User: The target is the C-terminal treble-clef zinc-finger domain of an elongation factor G-binding protein from Micrococcaceae.

Target sequence: MSAEALAGCFVNATRREAAGAVPPFPLAEYHWEAMEFLGWRDQRDRTRAYLVVEVDGVLRGAVLRATHTPGVHGVCALCRDVTELAGVRMFSARRAGDAGRSGNSVATLIHEDFHCNEYARRLPTPMVGALDPELFRPQRVEALQQRCIGFMRRIIG

Starting minibinder: MSKEEIIRIIRGFFKKNGLKIEIDLEAQSLEQLEHLLKQIKELYEDFKKENPKIDPKKKIKITIEN

Predicted complex (target, then binder):
């Protein structure tokens, strides 16, 4: 992924908003092979966030707005994990194009730290008699990717 | 406040403001419902601040999913 591709992928942003979507780390430092999506909070405005996912071979990004209410324990819509490592907070995205200009938005609950790639790969604490959690890891990772794509598609329309 | 009362308030808020919710409210804990209501109200107020040119007589079309 190049910086040019990242800056140009936002479907619900002005050029100014897209230019402000600067990841916290240099792009070369990300472990892309273990990432179904890239998400981060704006370094200066903590109510702003960004989510980027590849949809049908094309990079798509969305600018998100976080509520000010601190996250609490809950189910993340993307990874479906209830881990206590981070709270779940409501994020909204204005829909792309004419729908967004008419005020249409999509909102959901997401881990406020955007570490869902890691959470989908964590093994849950086993219960006596439960199925081996390692057998479900690839399924959880694939589901995370499909949910991120699904959320992006609802933004695009 | 009881869980039933909070669910009624959430559903009333959605109906009054034209919001669509696809979360199973009955499956949530009381704490989760209180938190959800607080976030929904904040999201709605933030949306109004960000979209002052939208006709206030039109219902806002925000879909909340989980």
């Amino acid at each position: 992924m190049s910086a040019e591709a990242l800056a140009g992928c936002f479907v619900n942003a002005t050029r100014r908003e897209a230019a402000g979507a600067v990841p916290p780390f240099p792009l070369a430092e990300y472990h892309w092979e273990a990432m179904e999506f890239l998400g981060w909070r704006d370094q200066r405005d903590r109510t702003r966030a960004y989510l980027v996912v590849e949809v049908d071979g094309v990079l798509r990004g969305a600018v998100l707005r976080a509520t000010h209410t601190p996250g609490v324990h809950g189910v993340c819509a993307l990874c479906r994990d209830v881990t206590e490592l981070a709270g779940v907070r409501m994020f909204s995205a204005r829909r792309a194009g004419d729908a967004g200009r008419s005020g249409n938005s999509v909102a959901t609950l997401i881990h406020e730290d955007f570490h869902c790639n890691e959470y989908a790969r964590r093994l849950p604490t086993p219960m006596v008699g439960a199925l081996d959690p390692e057998l479900f890891r690839p399924q959880r990772v694939e589901a995370l990717q499909q949910r991120c794509i699904g959320f992006m598609r609802r933004i695009i329309g | 406040m009881s869980k039933e009362e909070i669910i009624r308030i959430i559903r009333g808020f959605f109906k009054k403001n034209g919001l669509k919710i696809e979360i199973d409210l009955e499956a949530q804990s009381l704490e989760q419902l209180e938190h959800l209501l607080k976030q929904i109200k904040e999201l709605y107020e933030d949306f109004k601040k960000e979209n002052p040119k939208i006709d206030p007589k039109k219902k806002i079309k925000i879909t909340i999913e989980n």

How does this design sit?

Expert: The binder's second strand pairs with the target's strand at Ser105 and Ala107, and binder Glu65 forms a salt bridge with target Arg154. Its second helix runs past the target's loop around Thr67 to Val72, with binder Gln39 against target Met90 and binder Glu50 paired with target Arg65. Every structure and outcome here is a computed prediction, with no laboratory measurement behind it.

User: What does the binder mutation Glu42Ile do to binding strength?

Expert: Predicted binding strength decreases. Glu42 packs against target Thr67 and His68 and hydrogen-bonds to His68 and Thr69. Isoleucine cannot make those side-chain bonds, and its branched shape may fit poorly. The mutant has no reliable pose, so this is inference.

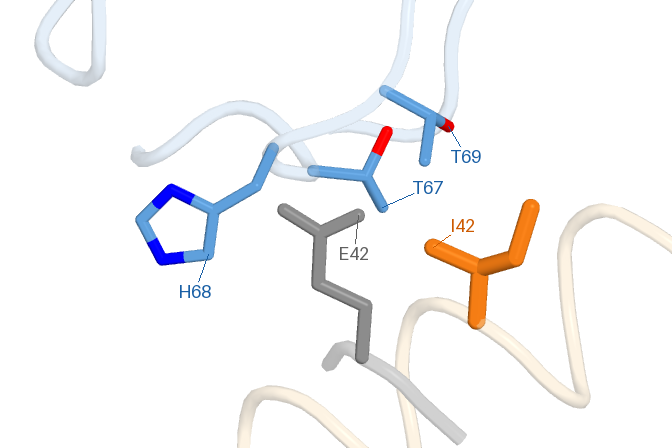
Glu42Ile beside target Thr67, His68 and Thr69, with the old side chain gray, the new one orange and target residues blue. Throughout, dashed lines are the polar contacts of just the one model drawn; some don't hold up in repeat predictions, and the text doesn't count them.

User: Can His35Asn + Asp46Leu be regarded as beneficial?

Expert: Yes, the prediction improves, and this becomes the current lead. Asn35 keeps histidine's contact with target Val72 and adds a hydrogen bond to the backbone of Pro70. Asp46 only grazes target His68, whereas Leu46 rests against Thr47 and Arg65. Binder Gln32 also gains a bond to the target's His73 backbone. Either mutation could be responsible.

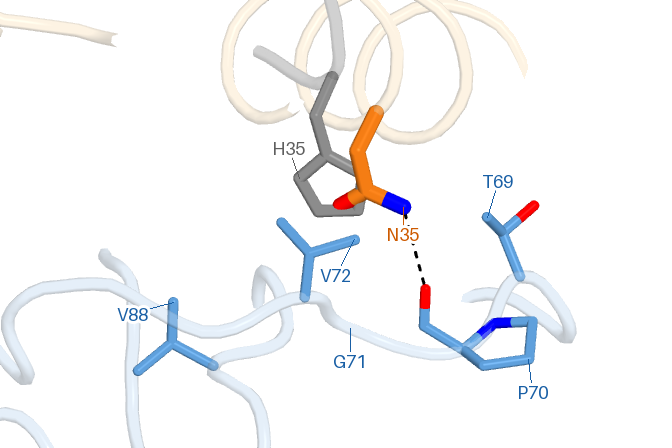
His35Asn near target Pro70, Gly71 and Val72.

User: Does Glu50Gln + Ile54Gly tend to improve or spoil binding?

Expert: It is predicted to spoil it. Neutral Gln50 loses the salt bridge to target Arg65, and Gly54 loses isoleucine's faint touch on target Gly103. The missing charge pair is a plausible cause, though glycine may also loosen the binder's loop.

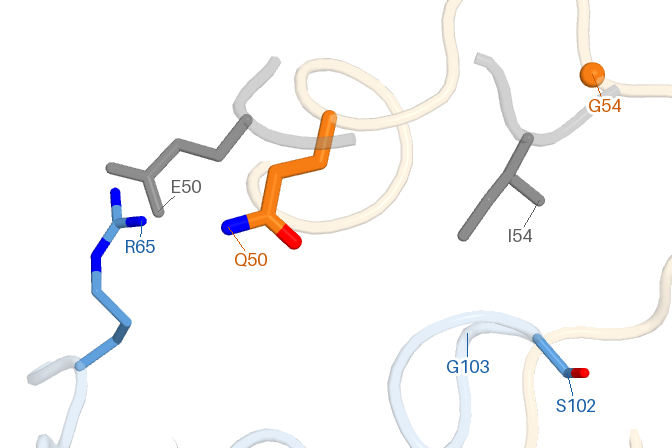
Glu50Gln + Ile54Gly with target Arg65, Ser102 and Gly103.

User: Identify the impact of Leu43Tyr + Asn66Thr.

Expert: Modelled binding weakens. Leu43 nestles among target Arg65, Ala66, Thr67, Met90 and Ser92. Tyrosine hydrogen-bonds to Ser92 and Ser105, but keeps only the Met90 and Ser92 packing. Thr66 meanwhile loses asparagine's bond to the target's Ala77 backbone. The new bonds apparently fail to repay these losses.

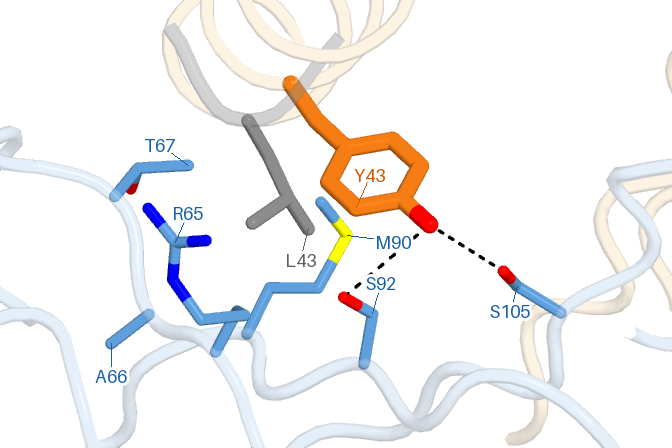
Leu43Tyr among target Arg65, Ala66, Thr67, Met90, Ser92 and Ser105.

User: Is Asn35Lys beneficial for engaging the target?

Expert: No, it is predicted to be strongly detrimental. Lysine still touches target Val72, but the bond to the Pro70 backbone disappears, as does binder Glu31's contact with Val72. A short, neutral amide seems to suit this loop better than a long, charged chain.

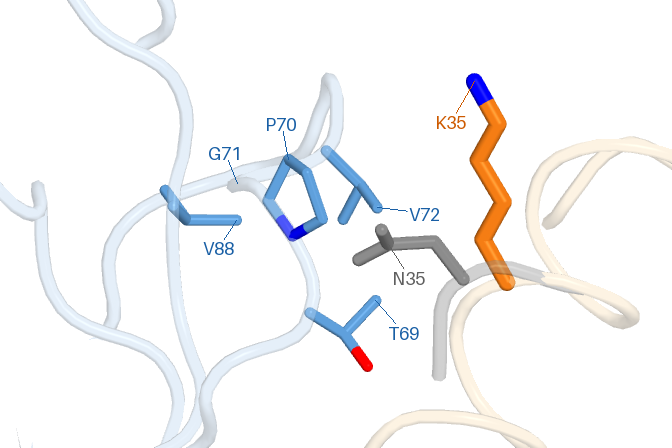
Asn35Lys near target Pro70, Gly71 and Val72.

User: Does Gln32Glu help or hurt?

Expert: It hurts the prediction badly. Gln32 hydrogen-bonds to the backbone of target His73, while glutamate merely lies against His73 and Gly74. The side chains are nearly the same shape, so the likely cause is the added charge or the loss of the amide's hydrogen-bond donor.

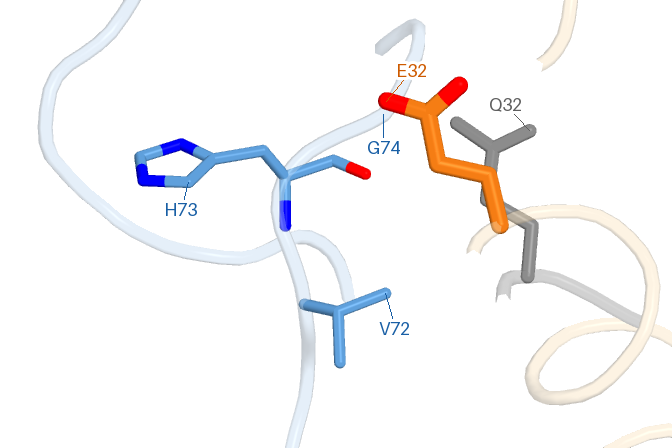
Gln32Glu beside target Val72, His73 and Gly74.

User: How does Ile23Thr + Phe47Arg affect binding strength?

Expert: Expected strength falls sharply. Arg47 trades phenylalanine's packing on target Gly103 for a bond to its backbone, and Thr23 loses a light touch on target Met90 and Leu109. Both mutations remove hydrophobic surface, which may explain the drop, but their shares are unknown.

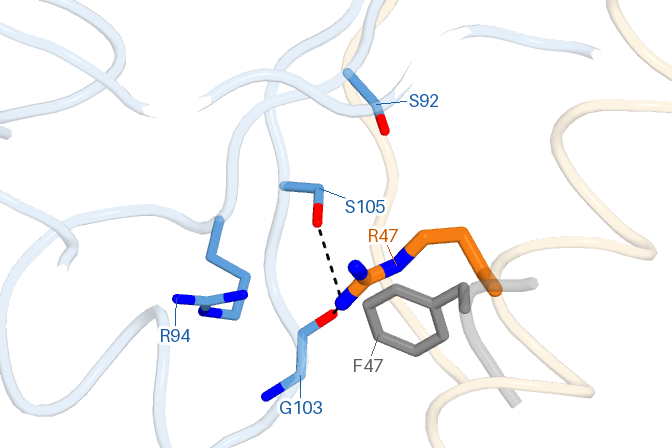
Phe47Arg near target Ser92, Arg94, Gly103 and Ser105.

User: Can Leu36Phe + Lys38Ile + Gln39Lys count as beneficial?

Expert: No, the prediction is far worse, with no dependable pose. In the current lead, Leu36 brushes target Met90 and Leu109, and Lys38 leans on Thr69. Gln39 fits against target Thr69, Arg89 and Met90 and bonds to the Met90 backbone. Lysine there would bring positive charge near Arg89, though the other mutations may contribute.

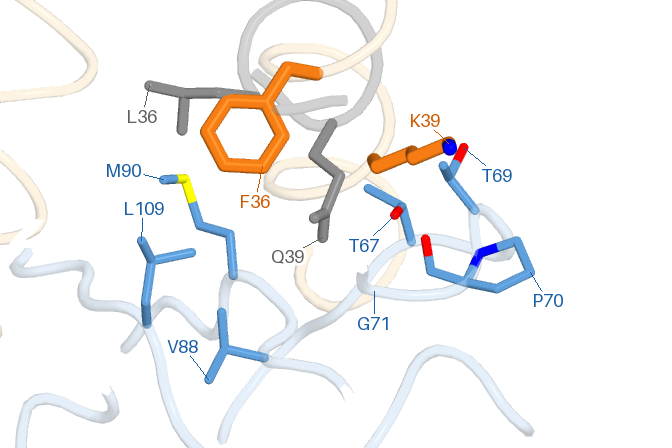
Gln39Lys and Leu36Phe, laid onto the earlier design's pose, near target Thr67, Thr69, Met90 and Leu109.

User: Does Leu43Glu + Glu65Lys improve or spoil binding?

Expert: It greatly spoils predicted binding, and the mutant finds no trustworthy placement. Glu43 would put a charge where leucine packs against target Ala66 and Met90. Lys65 would face target Arg154 with a like charge, replacing a salt bridge. Either could be damaging.

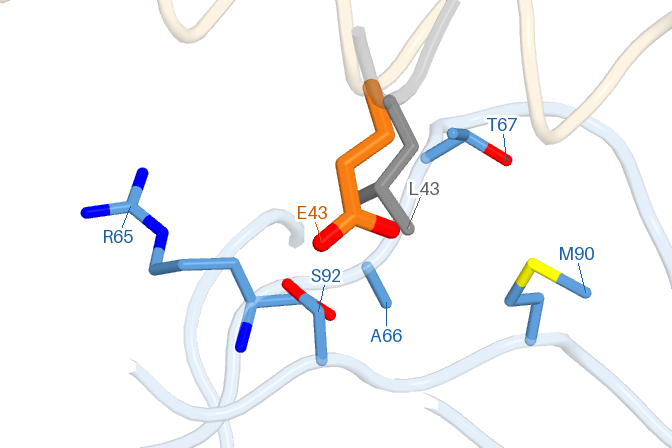
Leu43Glu, laid onto the earlier design's pose, among target Arg65, Ala66, Thr67, Met90 and Ser92.

User: Identify the impact of Glu42Tyr.

Expert: Computed binding strength drops steeply, and the pose is again uncertain. In the current lead, Glu42 touches target Thr67 and bonds to Thr69. With both isoleucine and tyrosine faring poorly, this spot may lack room for branched or bulky groups.

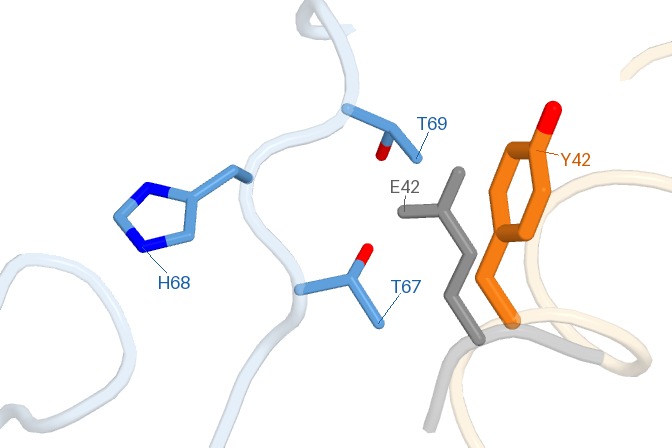
Glu42Tyr beside target Thr67, His68 and Thr69.

User: Is Glu42Ala + Glu65Ile beneficial?

Expert: Yes, the predicted gain is large, making this the current lead. Ala42 gives up the bond to target Thr69 but packs against it and Thr67. Ile65 keeps its backbone bonds and Arg154 packing, exchanging the salt bridge for contact with target Phe151.

The pose shifts: binder Asn35 now bonds to the target's His73 backbone in place of Gln32, and binder Gln39 to the Pro70 backbone in place of Asn35. Alanine may let the helix settle while isoleucine covers a hydrophobic patch, but neither is tested alone.

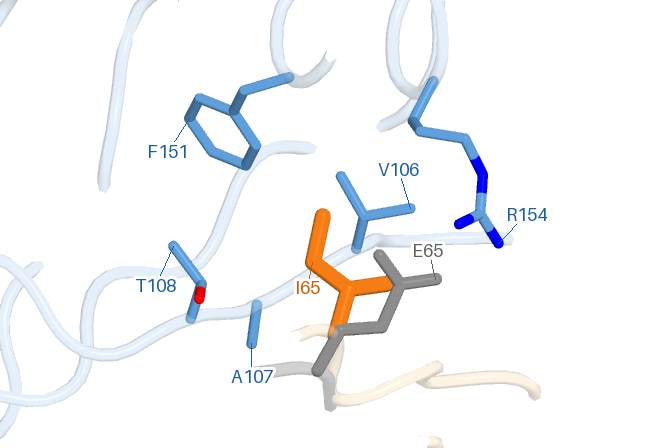
Glu65Ile near target Ala107, Thr108, Phe151 and Arg154.

User: Does Glu50Trp + Lys61Asn help or hurt?

Expert: It hurts modelled binding. Trp50 only skims target Arg65, losing the salt bridge. Asn61 preserves lysine's contacts with target Asn104 and Ser105 and adds a bond to the Ser102 backbone. Glu50 is the likelier loss, consistent with the earlier Glu50Gln mutant.

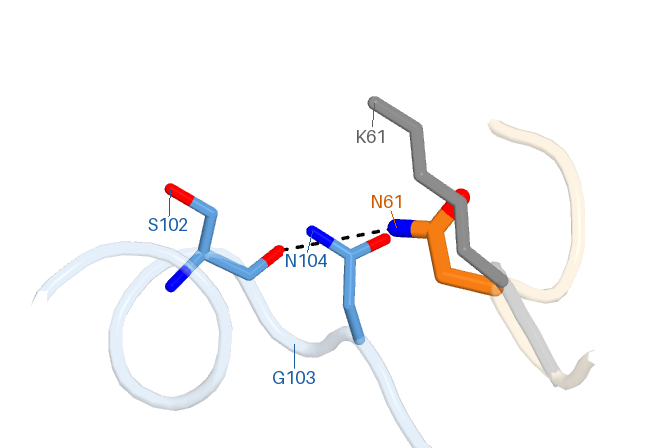
Lys61Asn beside target Ser102, Gly103 and Asn104.

User: What does Leu37Tyr do to binding strength?

Expert: Predicted strength increases, and this becomes the current lead. Neither side chain makes a lasting target contact. Elsewhere, binder Lys61 swaps its packing on target Asn104 for a bond to the Ser102 backbone. The contacts do not explain the gain.

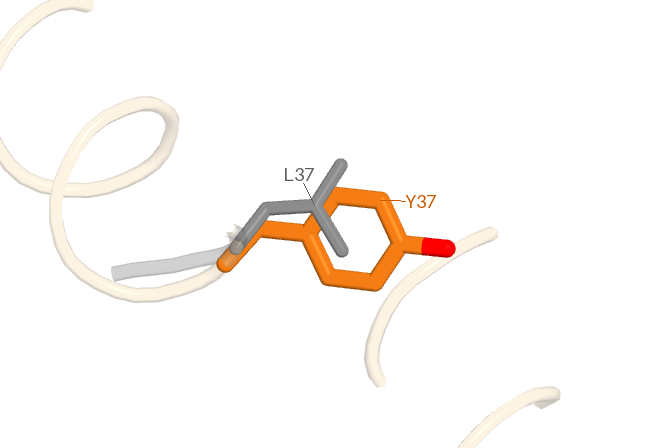
Leu37Tyr, with no target residue close enough to draw.

User: Can Phe14Ala + Ile23Met + Phe47Tyr be considered beneficial?

Expert: Yes, the prediction improves, so this is now the current lead. Positions 14 and 23 have no steady target contact before or after. Phe47 by now only grazes target Gly103, whereas Tyr47 packs against it and bonds to its backbone. Binder Ile54 also gains contact with Gly103, and binder Lys58 bonds to target Asn104. A ring with a hydroxyl plausibly suits this loop, though the mutations share the credit.

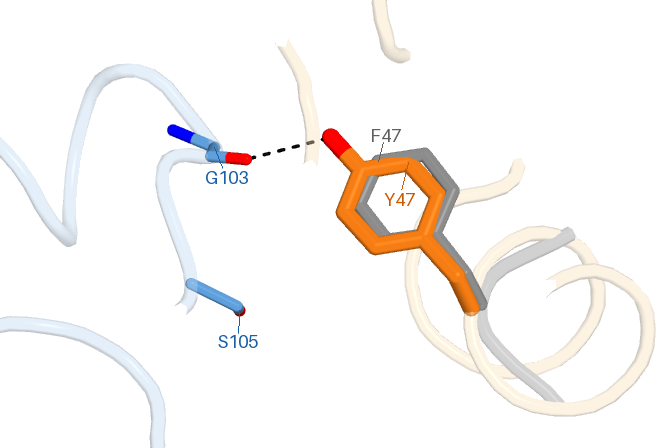
Phe47Tyr near target Gly103 and Ser105.

User: Does Tyr47Leu + Ile54Phe improve or spoil binding?

Expert: It is expected to spoil it. Both positions lose target Gly103: Leu47 just brushes Ser92, and Phe54 holds no contact. Bonds from binder Asn51 and Lys58 to target Arg94 and Asn104 also vanish, suggesting that this end of the interface loosens.

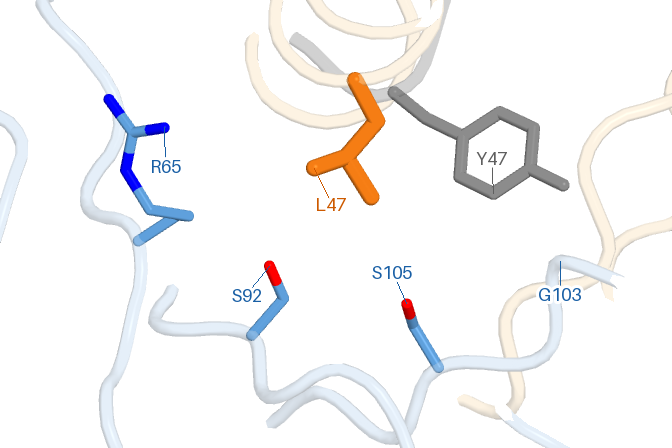
Tyr47Leu near target Arg65, Ser92, Gly103 and Ser105.

User: Identify the impact of Ile65Tyr.

Expert: Predicted binding is essentially unaffected, so the current lead stays. Tyrosine retains the backbone bonds and the packing on target Phe151 and Arg154, and adds packing on Val106 and Thr108. This site seems to accept either side chain, with no advantage from the extra contact.

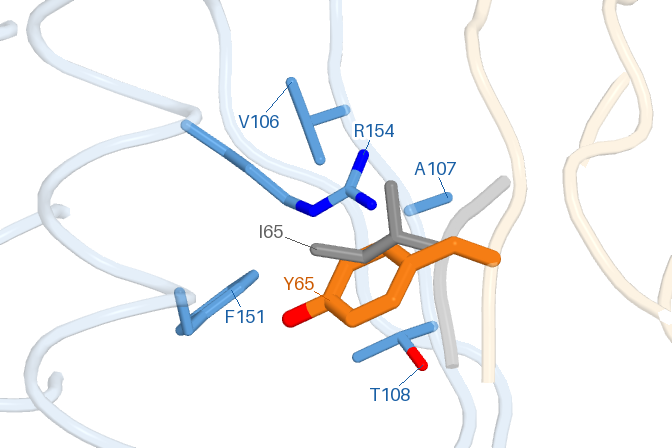
Ile65Tyr near target Val106, Ala107, Thr108, Phe151 and Arg154.

User: Which design is best overall?

Expert: It carries Phe14Ala + Ile23Met + His35Asn + Leu37Tyr + Glu42Ala + Asp46Leu + Phe47Tyr + Glu65Ile. It is predicted to bind far better than the start, with a confidently modelled interface.

Final sequence: MSKEEIIRIIRGFAKKNGLKIEMDLEAQSLEQLENLYKQIKALYELYKKENPKIDPKKKIKITIIN

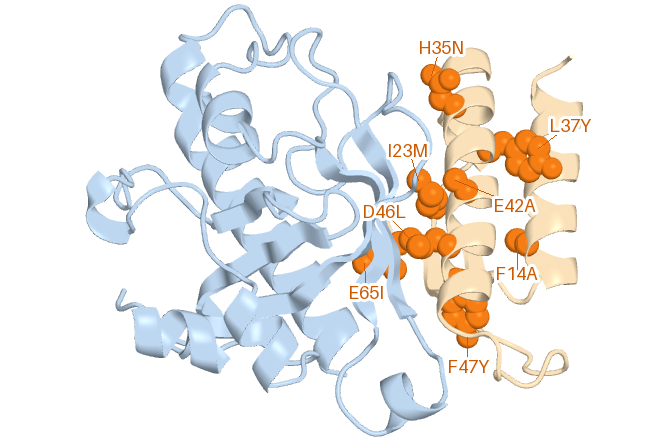
The final complex, with the target pale blue, the binder pale orange and side chains that differ from the start as orange spheres.

User: What does this target want from a binder?

Expert: The predictions favor a strand, at binder positions 61 to 65, paired with target Ser105 to Thr108, with isoleucine or tyrosine at 65 against Phe151 and Arg154.

On the binder's helix, they favor neutral amides at 32, 35 and 39, near the target's Pro70 to His73 backbone, and a small alanine at 42 against Thr67 and Thr69. Leucine suits 43, on target Met90, while Leu46 and Glu50 meet target Arg65 through packing and charge. Tyr47 and Ile54 cover target Gly103.

The clearest things to avoid are glutamate at 32, lysine at 35, and isoleucine or tyrosine at 42. Less certainly, because these come from combined mutations, the predictions disfavor lysine at 39 or 65, glutamate or tyrosine at 43, and losing the ring at 47 or the negative charge at 50.